The target was the plasmid mobilization relaxosome protein MobC from Bacteroidales.

Target sequence: MKANKRDRIVKVRLTNLEYEELTKASKSSKCMSDYFRQRVFRKGVGLIDPKEFIRSMDEICLEMKRIGNNINQLARYVNIHKEEVNQEVLNEVEKKMAEYVIMQDKLNVTWRKLMSIK

Starting nanobody, numbered sequentially along the chain: EVQLVESGGGLVQAGDSLRLSCTASGRTFFIFHMAWFRQAPGKEREFVSVIERPRGTTDYADSVRGRFSISADSAKNTVYLQMNSLKPEDTAVYYCAVSANINLFFGYGEDDFDHWGQGTQVTVSS

All structures and changes in binding described here were predicted by computation, not measured.

## Round 1: positions 57 and 105

Thr57→Ser + Phe105→Trp sharply reduced predicted binding relative to the starting nanobody, which remained the reference, the design to beat. In CDR3, Phe105 had nestled against the target's Cys61, Met64, Lys65, Gln104 and Leu107, while Thr57 in CDR2 had no consistent contact. The mutant could not be placed reliably on MobC. The larger tryptophan ring may have fitted poorly, although the two mutations were not separated.

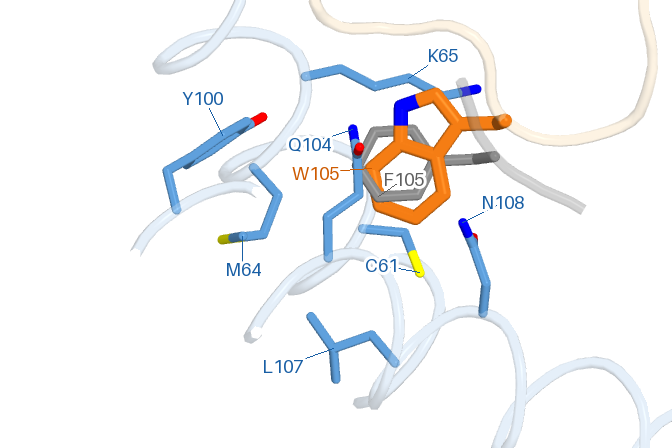
Phe105→Trp, with the old side chain in gray, the new in orange, and target residues including Cys61, Met64 and Leu107 in blue. Dashes in these pictures mark polar contacts in a single prediction; the text follows the consensus of the predictions, so the two can differ.

## Round 2: position 106

The Phe106→Leu mutant was predicted to bind far worse. This CDR3 phenylalanine had rested against target residues Cys61, Leu107, Asn108 and Trp111, with its backbone hydrogen-bonded to Asn108. With leucine, no dependable binding mode emerged, suggesting that a smaller hydrophobic group could not replace the broad, flat ring.

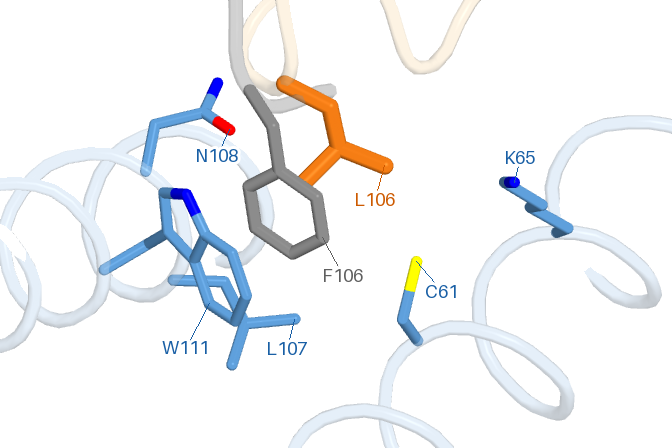
Phe106→Leu, overlaid on the reference pose, near target residues Cys61, Leu107 and Trp111.

## Round 3: position 105

With Phe105→Leu, computed binding went down steeply. The original ring had spanned the target surface from Cys61 and Met64 to Leu107, and without it the nanobody's placement was uncertain. Leucine is also nonpolar, so size and shape probably mattered as well as hydrophobicity.

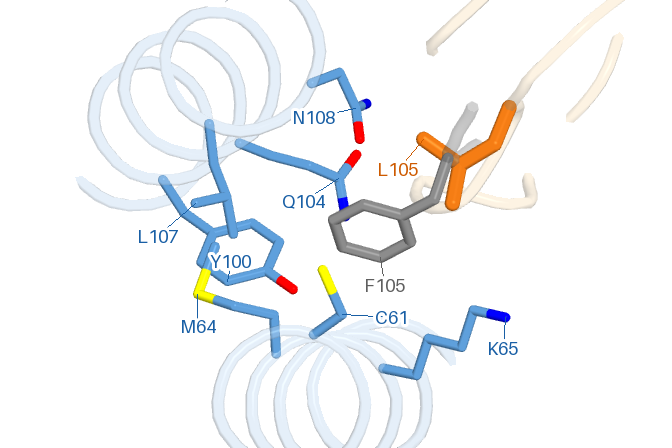
Phe105→Leu beside the target's Cys61, Met64, Lys65 and Leu107.

## Round 4: positions 30 and 108

Phe30→Tyr + Tyr108→His was predicted to impair binding severely. In CDR1, Tyr30 kept phenylalanine's contacts with target Ala75 and Met97 and added Asn79. In CDR3, His108 lost tyrosine's glancing contact with target Arg112.

Elsewhere, the nanobody's Arg55 gained a salt bridge to target Asp105, but its Glu52 left target Val101 and its Leu104 lost a backbone hydrogen bond to target Asn108. These losses may have outweighed the gains, though neither mutation could be singled out.

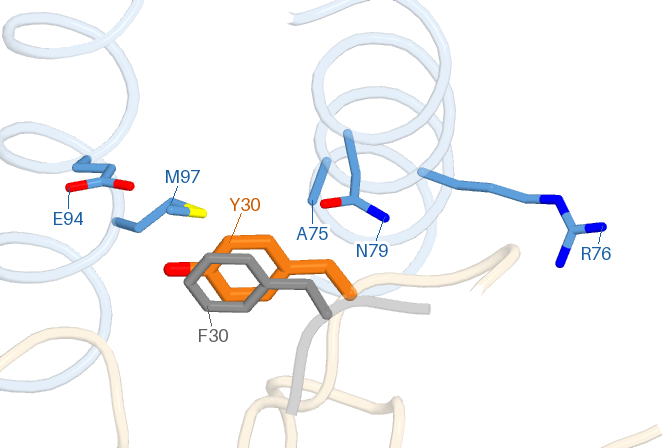
Phe30→Tyr near target residues Ala75, Asn79 and Met97.

## Round 5: positions 30 and 55

Phe30→Tyr + Arg55→Leu improved predicted binding, and both mutations entered the reference. Tyr30 lay against target Ala75 and Met97, just as phenylalanine had. In CDR2, Leu55 retained arginine's contacts with target Ala98 and Ile102 and also reached Val101. A compact hydrocarbon side chain plausibly suited this nonpolar patch better than a long, charged one, but the gain could be assigned only to the pair.

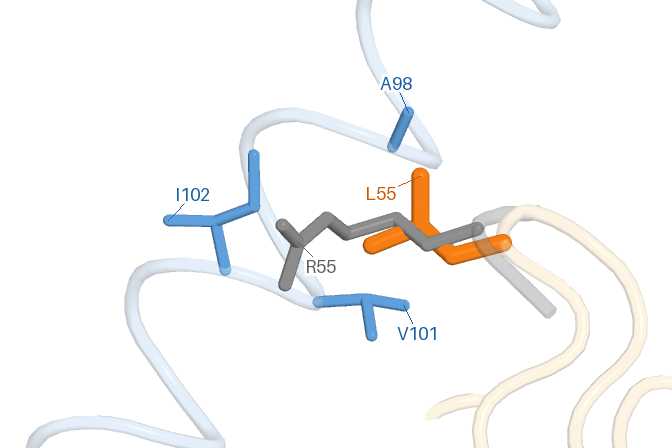
Arg55→Leu with the target's Ala98, Val101 and Ile102.

## Round 6: position 106

Applied to the new reference, Phe106→Leu again greatly reduced predicted binding. Leucine still touched target Asn108 and Trp111, but no longer reached Cys61 or Leu107, and its backbone hydrogen bond to Asn108 was gone. The nanobody's Phe105 also lost contact with target Cys61, suggesting that the ring at 106 helped seat its neighbor.

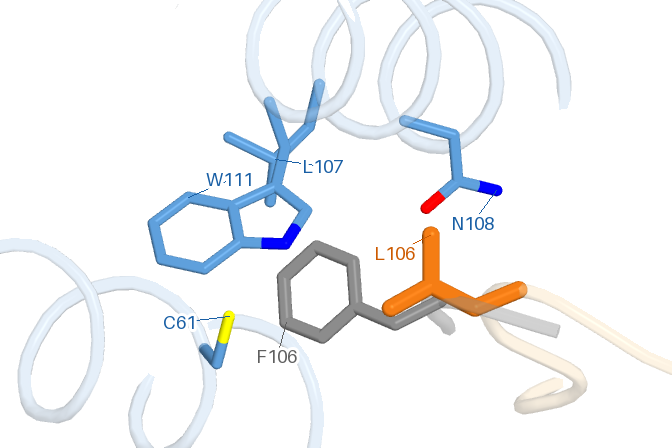
Phe106→Leu among target residues Cys61, Leu107, Asn108 and Trp111.

## Round 7: positions 30 and 103

Tyr30→Phe + Asn103→Asp made the nanobody much less likely to bind, by the model, and gave no trustworthy complex. In CDR3, Asn103 had fitted against target Lys65 and Gly68, hydrogen-bonding to Asn69, Tyr100 and the backbone of Lys65. Aspartate has a similar shape, but its charged side chain cannot donate hydrogen bonds. It seemed the likelier cause, since either ring at position 30 had previously contacted target Ala75 and Met97, but it was not tested alone.

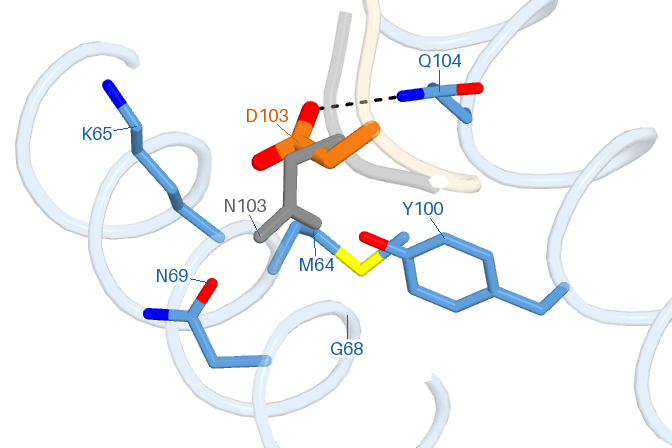
Asn103→Asp near the target's Lys65, Gly68, Asn69 and Tyr100.

## Round 8: position 54

Computed binding went up with Pro54→Met, which joined Tyr30 and Leu55 in the reference. This CDR2 proline had touched target Met97, Ala98 and Val101. Methionine preserved those contacts and extended to target Glu94, which also gained a hydrogen bond from the nanobody's Tyr30. The longer, flexible side chain may have covered the helix more fully, and removing proline's backbone constraint may have let the loop adjust.

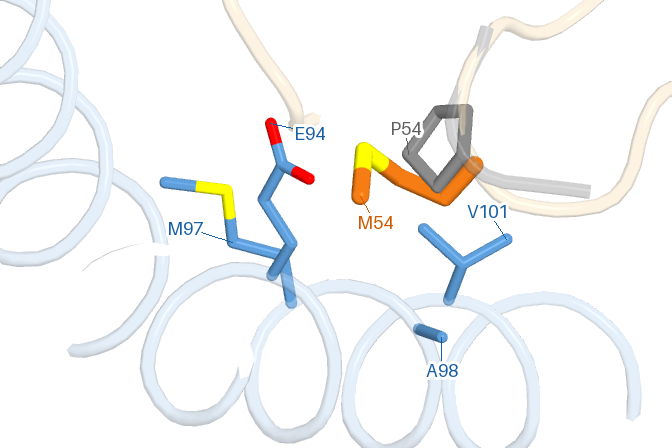
Pro54→Met alongside target residues Glu94, Met97, Ala98 and Val101.

## Round 9: position 103

Asn103→Ile caused a large drop in predicted binding. The mutant's position on MobC was too uncertain to read contacts from. Isoleucine's side chain could not have replaced asparagine's hydrogen bonds to target Lys65, Asn69 and Tyr100, and its branched shape may also have crowded the helix at Gly68.

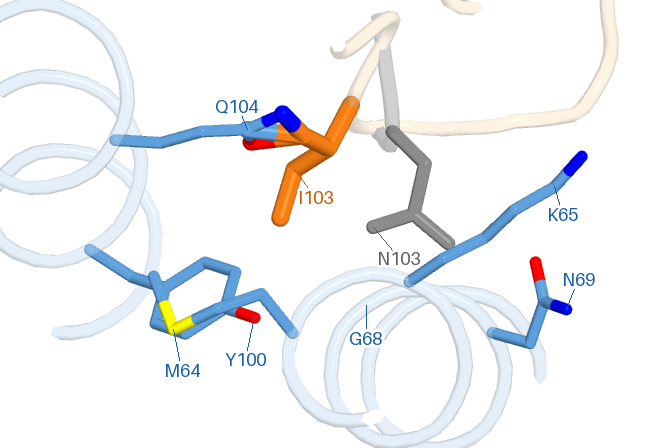
Asn103→Ile beside target residues Lys65, Gly68, Asn69 and Tyr100.

## Round 10: position 105

The nanobody carrying Phe105→Val was predicted to bind much worse. Valine touched target Gln104 and Asn108 and made a backbone hydrogen bond to Arg112, but gave up Cys61, Met64, Lys65 and Leu107.

The nanobody's Leu104 lost its backbone hydrogen bonds to target Gln104 and Asn108, and its Tyr30 lost the bond to target Glu94. New contacts from nanobody residues Phe29 and Asn103 did not compensate. Valine was apparently too short to anchor the loop as the ring had.

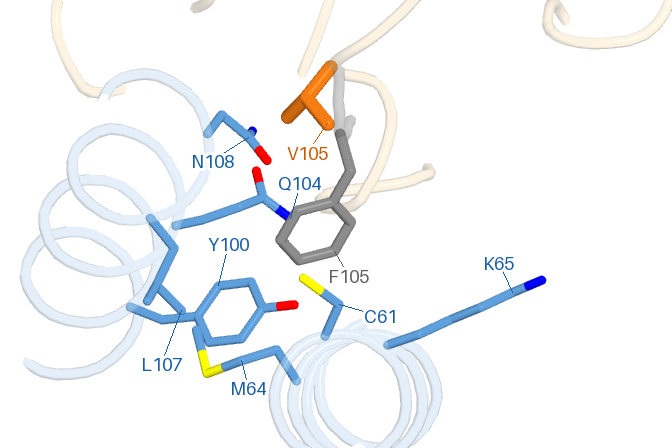
Phe105→Val with the target's Cys61, Met64, Gln104 and Asn108.

## Round 11: positions 103 and 106

Predicted binding was strongly reduced by Asn103→Leu + Phe106→Asn, and no reliable arrangement of the complex was found. The pair removed a hydrogen-bonding amide beside target Asn69 and Tyr100, and put one where a ring had met target Leu107 and Trp111. Either chemical mismatch, or both, could have been responsible.

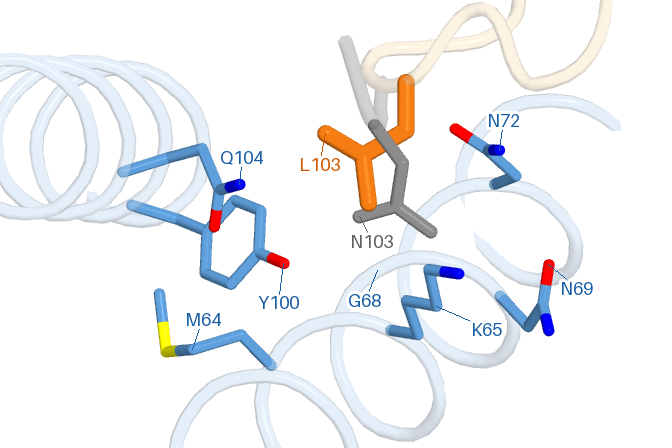
Asn103→Leu near target residues Lys65, Asn69 and Tyr100.

## Round 12: position 32

Phe32→Pro sent computed binding far down. The CDR1 ring had leaned on target Ala75 and Met97, whereas proline made no lasting contact. The nanobody's Arg27 and Phe29 found new partners, but its Tyr30 lost the hydrogen bond to target Glu94 and its Met54 parted from target Val101. Proline may therefore have reshaped the loop besides removing a hydrophobic surface.

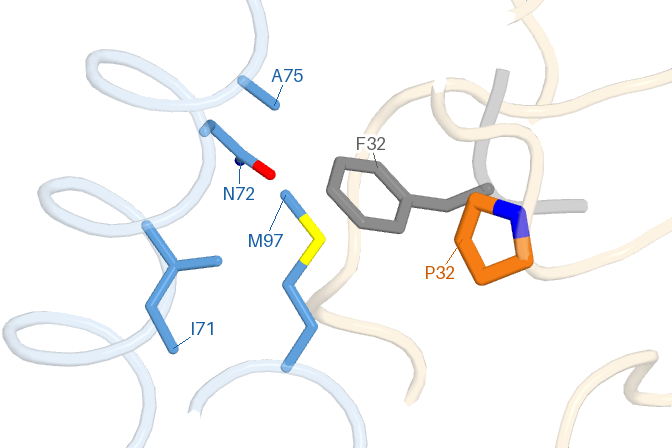
Phe32→Pro beside the target's Ile71, Asn72, Ala75 and Met97.

## Round 13: positions 32 and 105

By the model, the Phe32→Val + Phe105→Thr mutant was far less likely to bind, and its placement was unresolved. Small, branched side chains replaced the rings that had met target Ala75 and Met97 at one site, and Cys61, Met64 and Leu107 at the other. Lost nonpolar packing was a plausible cause, with each mutation's share unknown.

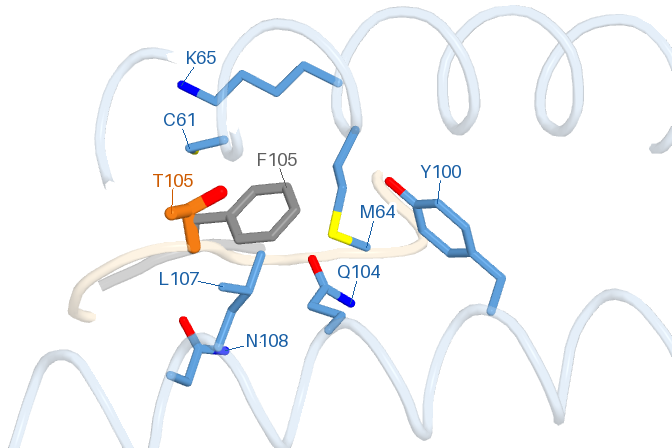
Phe105→Thr, superimposed on the reference pose, near target residues Cys61, Met64 and Leu107.

## Round 14: positions 105 and 106

Phe105→His + Phe106→Ile was predicted to weaken binding greatly. His105 hydrogen-bonded to target Arg112 and Ile106 had no stable partner, so neither covered the target patch around Cys61 and Leu107. Despite some new contacts elsewhere, the nanobody's Tyr30, Phe32 and Glu52 lost their interactions with target Glu94, Ala75 and Val101, respectively. Replacing both rings seemed to unsettle the interface well beyond CDR3.

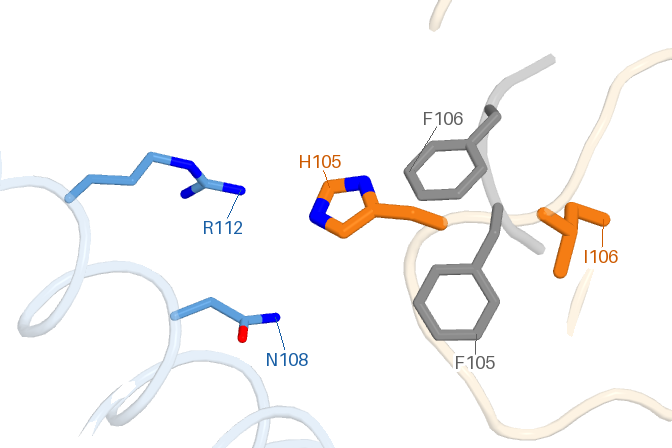
Phe105→His + Phe106→Ile, with the reference nanobody overlaid on the new pose, near target Asn108 and Arg112.

## Round 15: positions 32 and 52

Phe32→Trp + Glu52→Ser reduced predicted binding, leaving the reference unchanged. Trp32 kept target Ala75 and Met97 and added Ile71, while Ser52 in CDR2 only grazed target Val101, against which glutamate had rested. The nanobody's Tyr30 and Ile102 both lost contact with target Met97, and the bond from Tyr30 to target Glu94 disappeared. The bulkier ring may have displaced its neighbors, but the shorter serine could also have contributed.

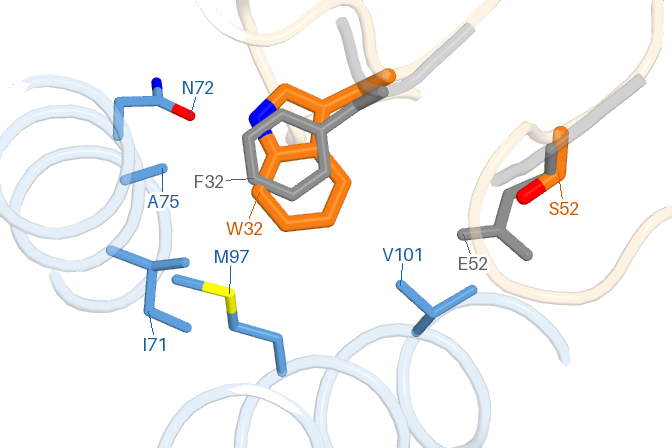
Phe32→Trp + Glu52→Ser with target residues Ile71, Ala75, Met97 and Val101.

## The resulting design

The best design overall came from round 8 and carried Phe30→Tyr + Pro54→Met + Arg55→Leu. It was predicted to bind better than the starting nanobody, with a confidently modelled interface.

Final sequence: EVQLVESGGGLVQAGDSLRLSCTASGRTFYIFHMAWFRQAPGKEREFVSVIERMLGTTDYADSVRGRFSISADSAKNTVYLQMNSLKPEDTAVYYCAVSANINLFFGYGEDDFDHWGQGTQVTVSS

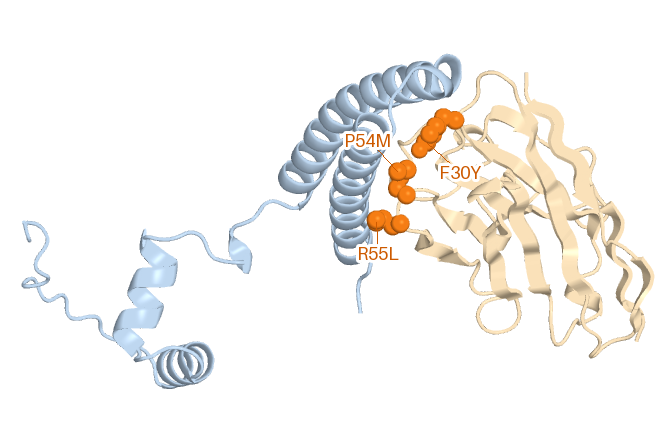
The whole final complex, with MobC in pale blue, the nanobody in pale orange, and the side chains changed from the start as orange spheres.

On this helical face of MobC, the predictions favored keeping the CDR3 core intact. That meant phenylalanine at 105 and 106 to cover the target patch of Cys61, Met64, Leu107 and Trp111, and asparagine at 103 to hydrogen-bond with target Lys65, Asn69 and Tyr100. The nanobody's Asn101, Ile102 and Leu104 supplied further hydrogen bonds, and Ile102 extensive packing, but none was mutated.

Around that core, the favored design placed nonpolar methionine at 54 and leucine at 55 along the target helix from Glu94 to Ile102. It kept glutamate at 52 against target Val101, and had tyrosine at 30 and phenylalanine at 32 over target Ala75 and Met97. Only Met54 was shown to improve predicted binding as a single mutation.

The predictions argued against smaller aliphatic side chains at 105 or 106, a nonpolar one at 103, and proline at 32. Larger or polar replacements in the phenylalanine pair, aspartate at 103 and tryptophan at 32 were also disfavored, though only in combination with other mutations. New contacts were favored when they left the existing packing and hydrogen bonds in place.